The target was a bacterial protein of the rubrerythrin family, possibly a single domain of it. Its binding site was a largely helical surface where exposed hydrophobic side chains lay among charged ones.

Target sequence: MNNDVTSLVDESINLELNVSDIYLLFYKFFPNDAEFWWKLALEEKNHAALIRGGKEYFEPVNKFPHNLLHHSLQNLKDTNSKLLSLIKNFENTPPSREEAFNIALEIENSACELHYQNFIDEEVNSTTDKIFKKLNKDDKDHAMRIRSYMEKHGITGQSENG

Starting binder, an 87-residue minibinder: MKEDILDKLQKANFSVLTGKKERFSEELREIAELLIDLADESGHSSETKKTARKLLKMLKKPDSLSPEELMDVQSELIRIFMALAAQ

Computed backbone of the complex, before any changes:
């Protein structure tokens, strides 16, 4: 694996962990929504574990699913910088409940998260793909789950109003 | 046996943790026990088995584990499974 691919793997792991950290903050801030946020945080942390396990155990035997990785290192770095800034800001000033859900929607509609969803939806082409897809079988479309939860609980999408 | 472990890992992803630590811990304990068996059958390194046994011991006292610590245990079980599955 060359240095550019290694950087893509590392930044992809960081992205999943940073998203998990944001959802864990929401878990702590909003006890009435805690089960929802905890489950999303767990799923993101599991995504990081899968990518890390792929690098550590599947790459050395030429079974790493390279189509799992987002193709733009710069997009990954930019997204991670924004996520780290959000984490810092929320630690100082928690968002409102509506802000938390709308920020989560924005995160899940990012190009990096959409790429991961496309990988999950693709045909199984390897033993590694089977493992990744089976572990994520019911981790589908986080954006849809966020929108459904918001609708069920009367939470308004107001990203324009910030 | 790998498929059985994979199915159980998938099932544990749906466990609701808030107020149900014992059930989630029980599911993870079952996975850890199966991973130890798989490592024994494969002749895999003692380090993999040592890690799985440590996680099993932690899961026998779930009240001492935070929700974040339970997430970390599941992440480690996934990594052990991937180490065994890569062969």
């Amino acid at each position: 694996m060359n240095n550019d691919v290694t950087s893509l793997v590392d930044e992809s792991i960081n992205l999943e962990l940073n998203v998990s950290d944001i959802y864990l903050l929401f878990y702590k801030f909003f006890p009435n929504d805690a089960e929802f946020w905890w489950k999303l945080a767990l799923e993101e942390k599991n995504h990081a574990a899968l990518i890390r396990g792929g690098k550590e155990y599947f790459e050395p035997v030429n079974k790493f699913p390279h189509n799992l990785l987002h193709h733009s290192l710069q997009n990954l770095k930019d997204t991670n910088s924004k996520l780290l800034s959000l984490i810092k800001n929320f630690e100082n000033t928690p968002p409102s409940r509506e802000e938390a859900f709308n920020i989560a929607l924005e995160i899940e509609n990012s190009a990096c998260e959409l790429h991961y969803q496309n990988f999950i939806d693709e045909e199984v082409n390897s033993t590694t793909d089977k493992i990744f897809k089976k572990l994520n079988k019911d981790d589908k479309d986080h954006a849809m789950r966020i929108r459904s939860y918001m609708e069920k609980h009367g939470i308004t999408g107001q990203s324009e109003n910030g | 046996m790998k498929e059985d472990i994979l199915d159980k890992l998938q099932k544990a992803n749906f466990s609701v943790l808030t107020g149900k630590k014992e059930r989630f811990s029980e599911e993870l304990r079952e996975i850890a026990e199966l991973l130890i068996d798989l490592a024994d059958e494969s002749g895999h390194s003692s380090e993999t088995k040592k890690t799985a046994r440590k996680l099993l011991k932690m899961l026998k006292k779930p009240d001492s584990l935070s929700p974040e610590e339970l997430m970390d245990v599941q992440s480690e079980l996934i990594r052990i499974f991937m180490a065994l599955a890569a062969q």

Binder helix 1 lay against target Ile131, Lys134 and Leu135, while helix 4 ran from target Leu24 and Trp38 to Tyr57 and Phe58. All structures and binding effects described here were computed rather than measured. Each mutant was made from, and compared with, the best design so far, called the incumbent.

## Val16Ala/Thr18Pro

The Val16Ala/Thr18Pro mutant showed improved predicted binding and became the incumbent. Neither loop position had previously held a steady contact. Now Ala16 packed on target Trp38, Pro18 lay against target Tyr27, Glu35 and Trp38, and the backbones of binder Phe14 and Ala16 hydrogen-bonded to target Lys39. A small residue and a rigid ring plausibly let the loop settle onto the target, although their contributions could not be separated.

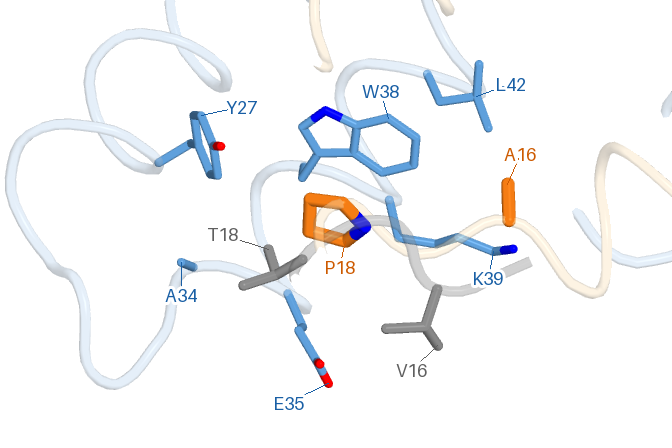
Val16Ala/Thr18Pro near target Tyr27, Glu35, Trp38 and Lys39, with old side chains gray, new ones orange and target residues blue. In every panel, a dashed line is a polar contact in that particular model; a bond that most other predictions lack is treated as absent in the text.

## Pro18Tyr

For Pro18Tyr, the prediction was much weaker binding. Tyrosine kept none of proline's loop contacts, and binder Phe14 and Ala16 lost their backbone bonds to target Lys39. Proline's compact shape probably suited both the loop and the surface beneath it.

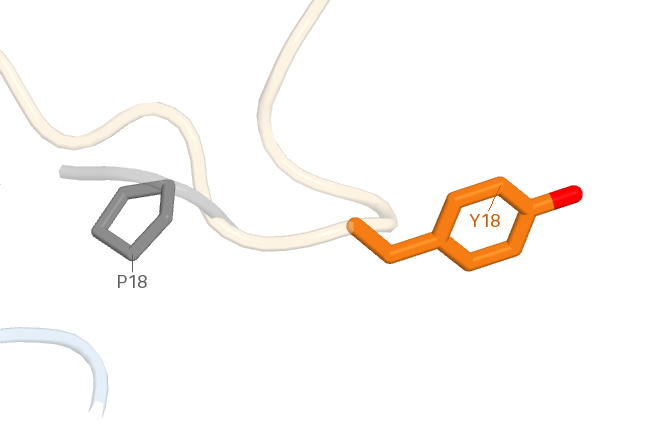
Pro18Tyr, with the old binder laid onto the new pose and no target residue close enough to draw.

## Met71Trp

Met71Trp was flagged for a large predicted loss of affinity. Like methionine, this helix 4 tryptophan packed on target Leu24, Trp38, Ala41, Leu42 and Lys45. However, binder Ala16 switched its backbone bond from target Lys39 to Trp38, and binder Phe24 lost its packing on Trp38. The bulky ring may have disturbed the surrounding fit.

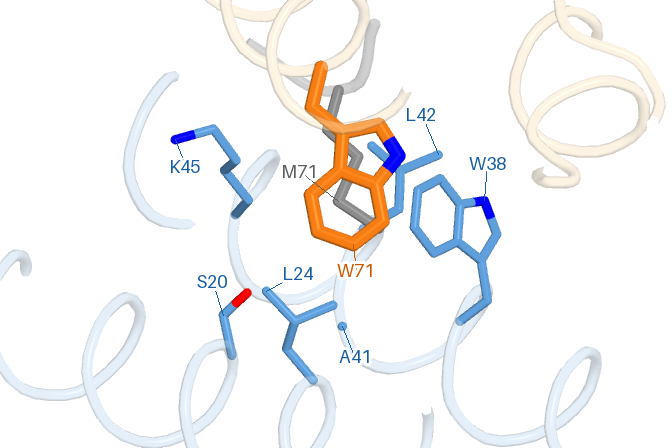
Met71Trp among target Leu24, Trp38, Ala41, Leu42 and Lys45.

## Glu68Asp/Ala86Ser

All told, Glu68Asp/Ala86Ser was predicted to bind much as the incumbent did, and was not kept. In helix 4, the shorter Asp68 gave up packing on target Leu24 and a salt bridge to target Lys28, while Ser86 retained alanine's contacts with target Tyr57 and Phe58. The salt bridge appeared dispensable.

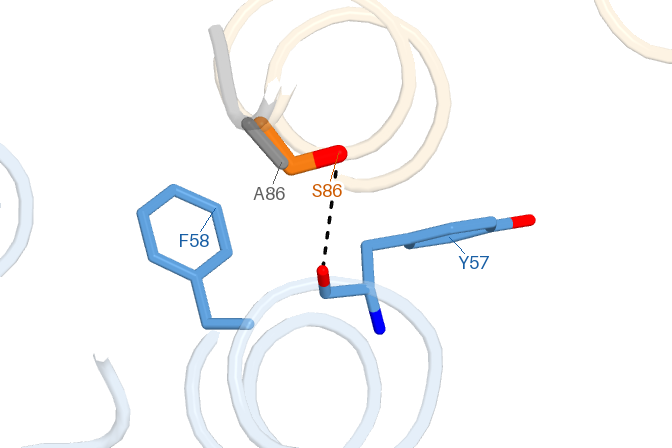
Ala86Ser beside target Tyr57 and Phe58.

## Met82Leu

The Met82Leu mutant showed essentially unchanged predicted binding and was set aside. Leucine, similar in size and hydrophobicity, took over methionine's helix 4 contacts with target Leu50, Gly53, Phe58 and Phe132, although neighboring binder Phe81 lost its packing on target Ile131.

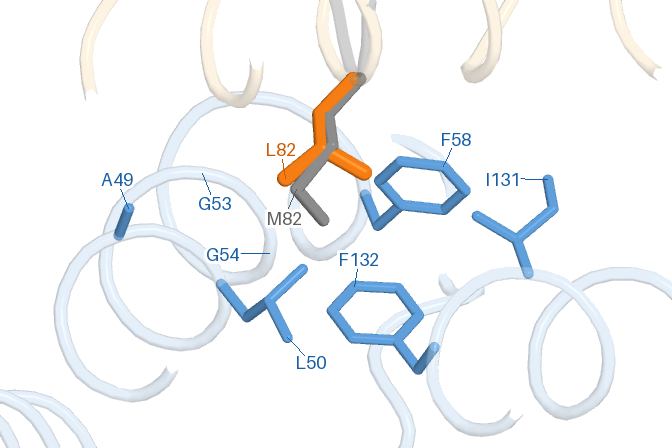
Met82Leu near target Leu50, Gly53, Phe58 and Phe132.

## Glu3Leu

For Glu3Leu, the prediction was no appreciable effect, so the incumbent stood. Near the start of helix 1, glutamate had formed a salt bridge with target Lys130, whereas leucine found no lasting partner. Such peripheral ion pairs often contribute little because water competes for both charges.

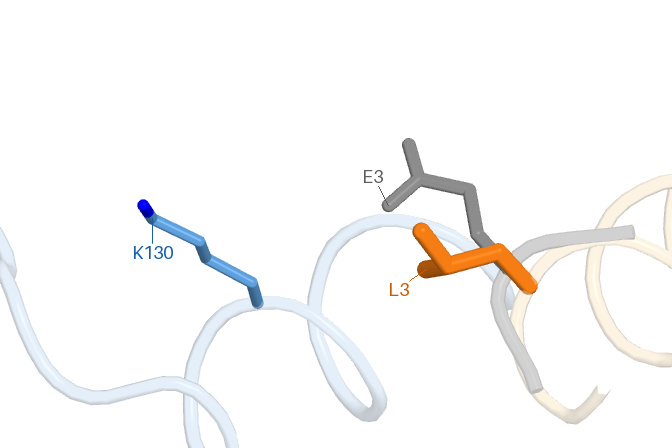
Glu3Leu beside target Lys130.

## Ala16Met/Gln74His

Ala16Met/Gln74His was flagged for a predicted loss of affinity. In helix 4, His74 hydrogen-bonded to target Asn46, which glutamine had only grazed. Met16 still packed on target Trp38, but its backbone and that of binder Phe14 no longer bonded to target Lys39. The longer side chain may have displaced the loop, though neither mutation was tested alone.

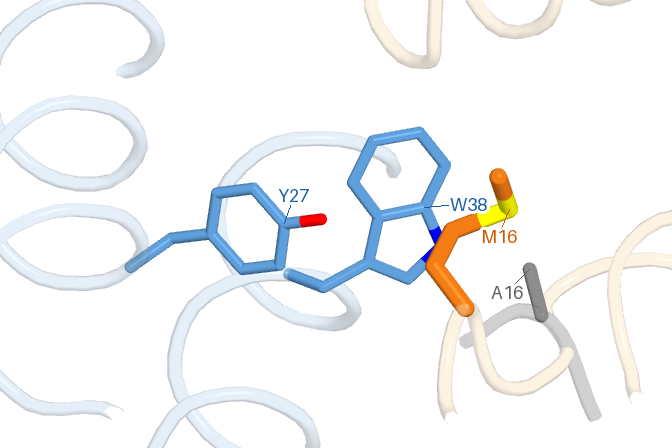
Ala16Met near target Tyr27 and Trp38, with the old binder laid onto the new pose.

## Met82Gln

On balance, Met82Gln was expected to bind about as well as the incumbent, and was not adopted. Glutamine gave up packing on target Leu50, Phe58 and Phe132, but hydrogen-bonded to the Leu50 backbone and packed on target Gly53 and Ile131. The new bond may have offset the lost hydrophobic contact.

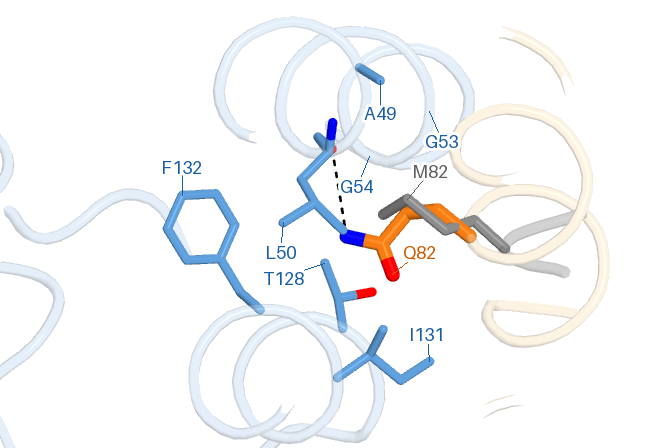
Met82Gln near target Leu50, Gly53, Ile131 and Phe132.

## Phe14Tyr

The Phe14Tyr mutant showed reduced predicted binding. In helix 1, phenylalanine had packed on target Asp138 while its backbone bonded to target Lys39. Tyrosine did neither, and binder Ala16 also lost its Lys39 bond. The added hydroxyl may have shifted this segment out of position.

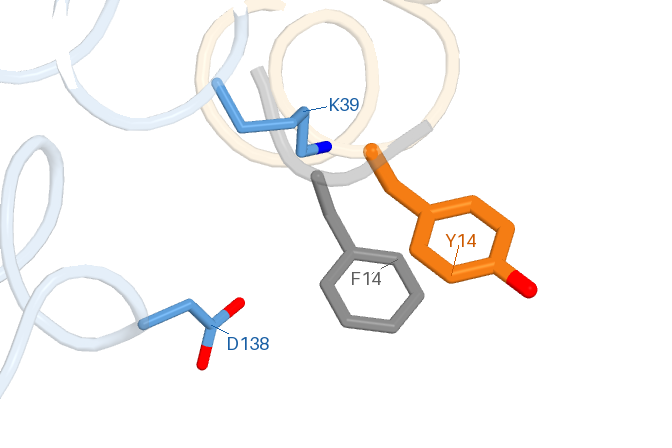
Phe14Tyr near target Lys39 and Asp138.

## Met71Ile

For Met71Ile, the prediction was little change, and methionine stayed. Isoleucine no longer packed on target Leu24 or Ala41 but remained against Trp38, Leu42 and Lys45, while binder Pro67 and Gln74 gained hydrogen bonds. A medium-sized aliphatic side chain seemed sufficient here.

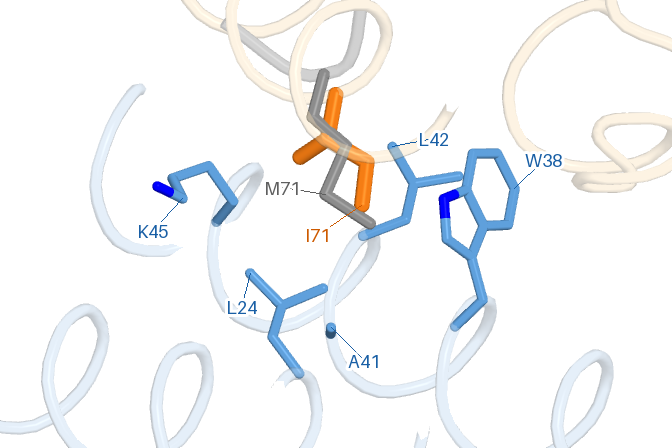
Met71Ile among target Leu24, Trp38, Ala41, Leu42 and Lys45.

## Ser75Thr

Ser75Thr registered as neutral for predicted affinity and was not retained. With its extra methyl group, this helix 4 residue packed on target Lys45 and Ala49, which serine had only brushed. Binder Ile78 meanwhile lost its packing on target Ala49 and Leu50, so the changes may have cancelled.

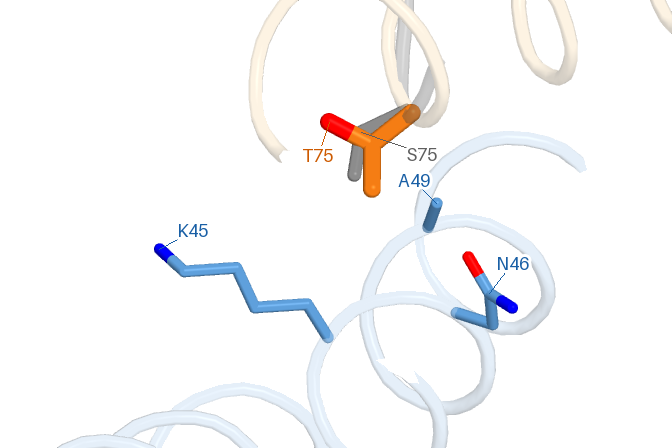
Ser75Thr beside target Lys45, Asn46 and Ala49.

## Pro67Tyr

Overall, Pro67Tyr was predicted to bind far more weakly. Both residues packed on target Trp38 from helix 4, but with tyrosine the backbones of binder Asn13, Phe14 and Ala16 all lost their bonds to target Lys39. A broad aromatic ring here plausibly interfered with the seating of the loop.

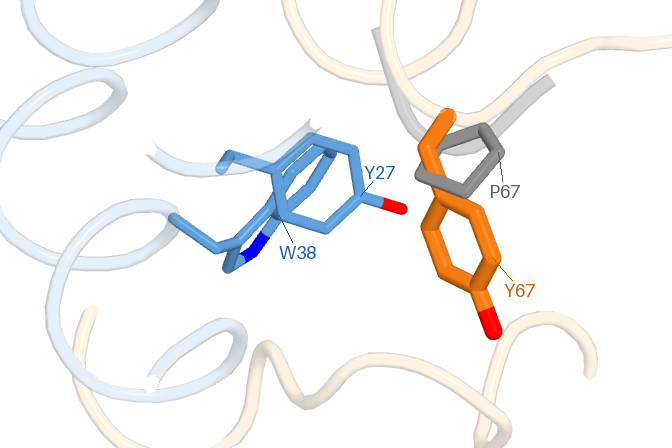
Pro67Tyr near target Tyr27 and Trp38.

## Phe14Trp/Phe24Leu

The Phe14Trp/Phe24Leu mutant showed poorer binding in the model. Trp14 preserved phenylalanine's contacts with target Lys39 and Asp138, but binder Leu24, in helix 2, scarcely reached target Trp38, on which Phe24 had packed. Binder Ala16 also lost its Lys39 bond. Either mutation could have been responsible.

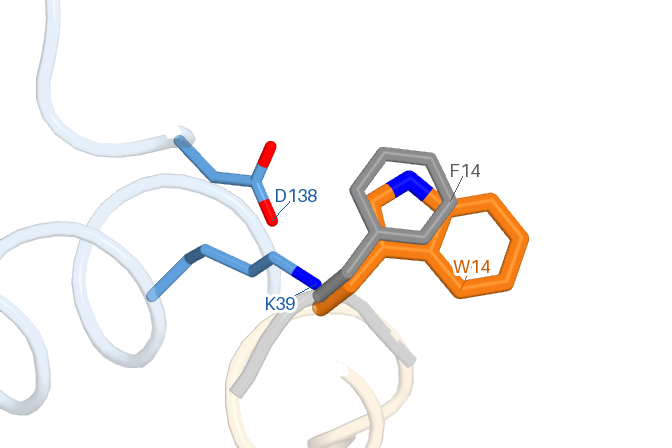
Phe14Trp near target Lys39 and Asp138.

## Leu17Ser

For Leu17Ser, the prediction was stronger binding, and this mutant became the incumbent. The loop leucine had made only glancing contact with target Glu35 and Trp38, whereas serine hydrogen-bonded to Glu35. A small hydroxyl donor probably suited that carboxylate better than a hydrocarbon did.

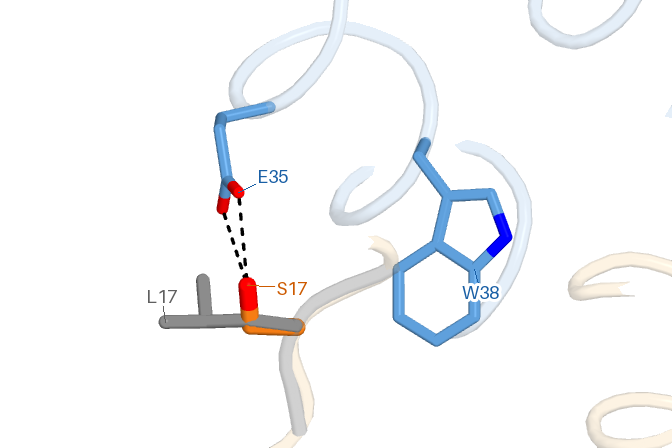
Leu17Ser beside target Glu35 and Trp38.

## Pro67Met/Arg79Pro

Pro67Met/Arg79Pro registered no clear shift in predicted affinity and was not carried forward. Met67 kept the packing on target Trp38, and its flexibility may explain why it was tolerated where tyrosine was not. Pro79 exchanged a salt bridge with target Glu56 for packing on target Ala49. Proline usually strains a helix, and the contacts did not explain its tolerance in helix 4.

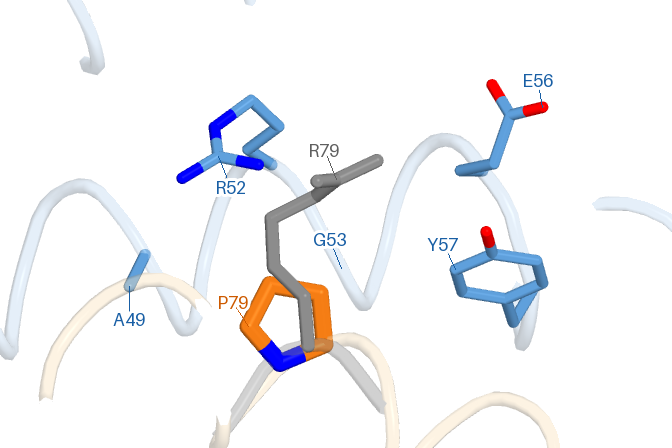
Arg79Pro near target Ala49, Arg52 and Glu56.

## Phe24Gln

All told, Phe24Gln was expected to bind more weakly. Glutamine made only marginal contact with target Trp38, and no other contact changed. Together with the earlier mutant containing leucine here, this suggested that the aromatic packing was valuable.

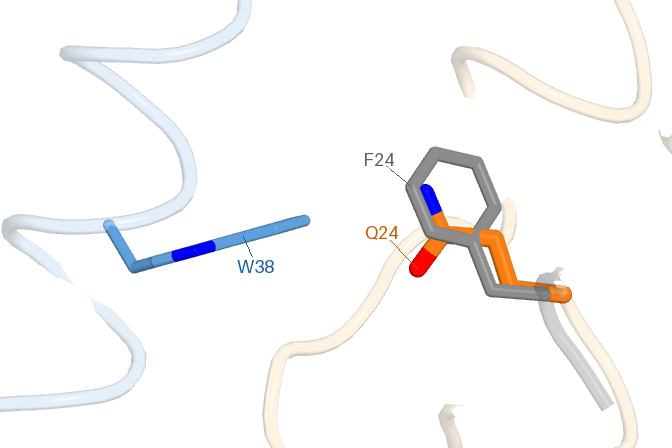
Phe24Gln beside target Trp38.

## Leu9Ile/Met71Asp

The Leu9Ile/Met71Asp mutant showed greatly reduced predicted binding. In helix 1, Ile9 kept leucine's packing on target Leu135. Asp71 hydrogen-bonded to target Trp38 but lost target Leu24 and Ala41, and binder Ala16 lost its bond to target Lys39. Since isoleucine had tolerated the same loss of packing at position 71, placing a charge in this hydrophobic patch was the likelier cause, although it was not isolated.

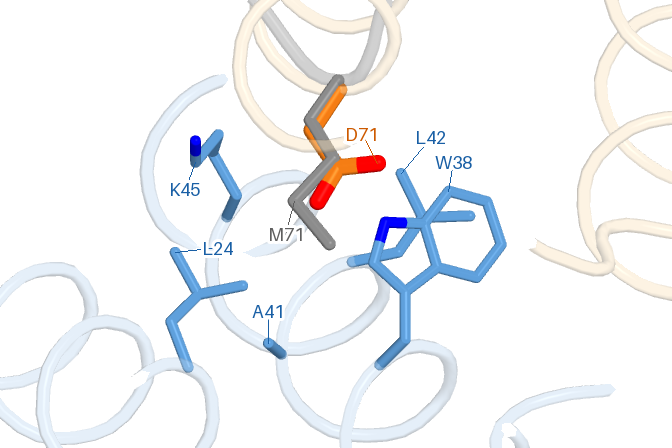
Met71Asp among target Leu24, Trp38, Ala41, Leu42 and Lys45.

## Met71Trp/Ser75Trp

For Met71Trp/Ser75Trp, the prediction was far weaker binding. Trp71 kept methionine's partners, and Trp75 spread across target Leu17, Lys45, Ala48, Ala49 and Arg52, well beyond serine's reach. Yet binder Asn13 and Ala16 lost their backbone bonds to target Lys39. The added surface did not rescue Met71Trp, which had already fared poorly alone.

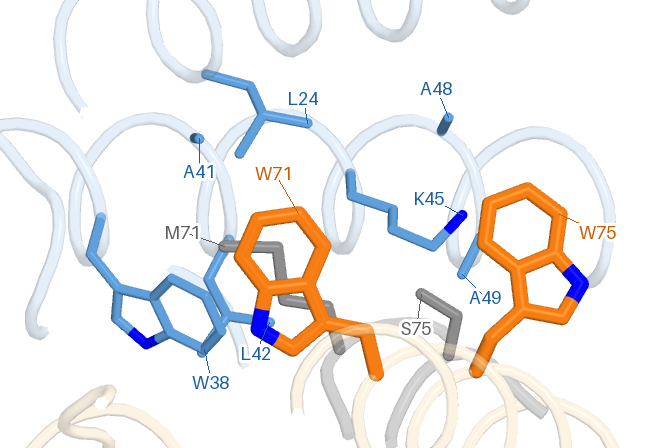
Met71Trp/Ser75Trp near target Trp38, Leu42, Lys45 and Ala49.

## What the predictions favor

The best design carried Val16Ala/Thr18Pro/Leu17Ser and was predicted to bind far better than the starting binder, with a confidently modelled interface.

Final sequence: MKEDILDKLQKANFSASPGKKERFSEELREIAELLIDLADESGHSSETKKTARKLLKMLKKPDSLSPEELMDVQSELIRIFMALAAQ

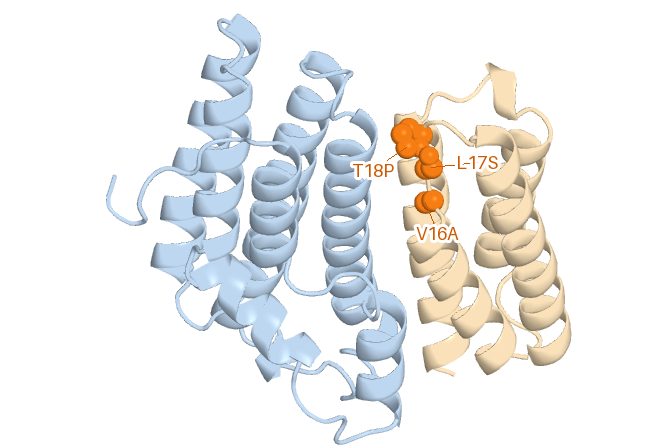
The final complex, with the target pale blue, the binder pale orange and side chains that differ from the start as orange spheres.

The predictions favored a compact binder loop seated on target Glu35, Trp38 and Lys39, with alanine at position 16, a small hydrogen-bond donor at 17 and proline at 18. Around it, they favored phenylalanine at binder positions 14 and 24 and a medium-sized aliphatic residue at 71. Position 82 accepted leucine or glutamine, and the salt bridges from positions 3, 68 and 79 seemed individually expendable. Binder Leu6, Asn13 and Ile78 also lay in the interface but were never varied.

The changes to avoid were bulky aromatics at binder positions 18, 67 and 71, tyrosine at 14, loss of the ring at 24 and, probably, a negative charge at 71. Above all, the predictions favored preserving the binder's backbone hydrogen bonds to target Lys39, since every mutant that lost the one from position 16 was expected to bind more weakly.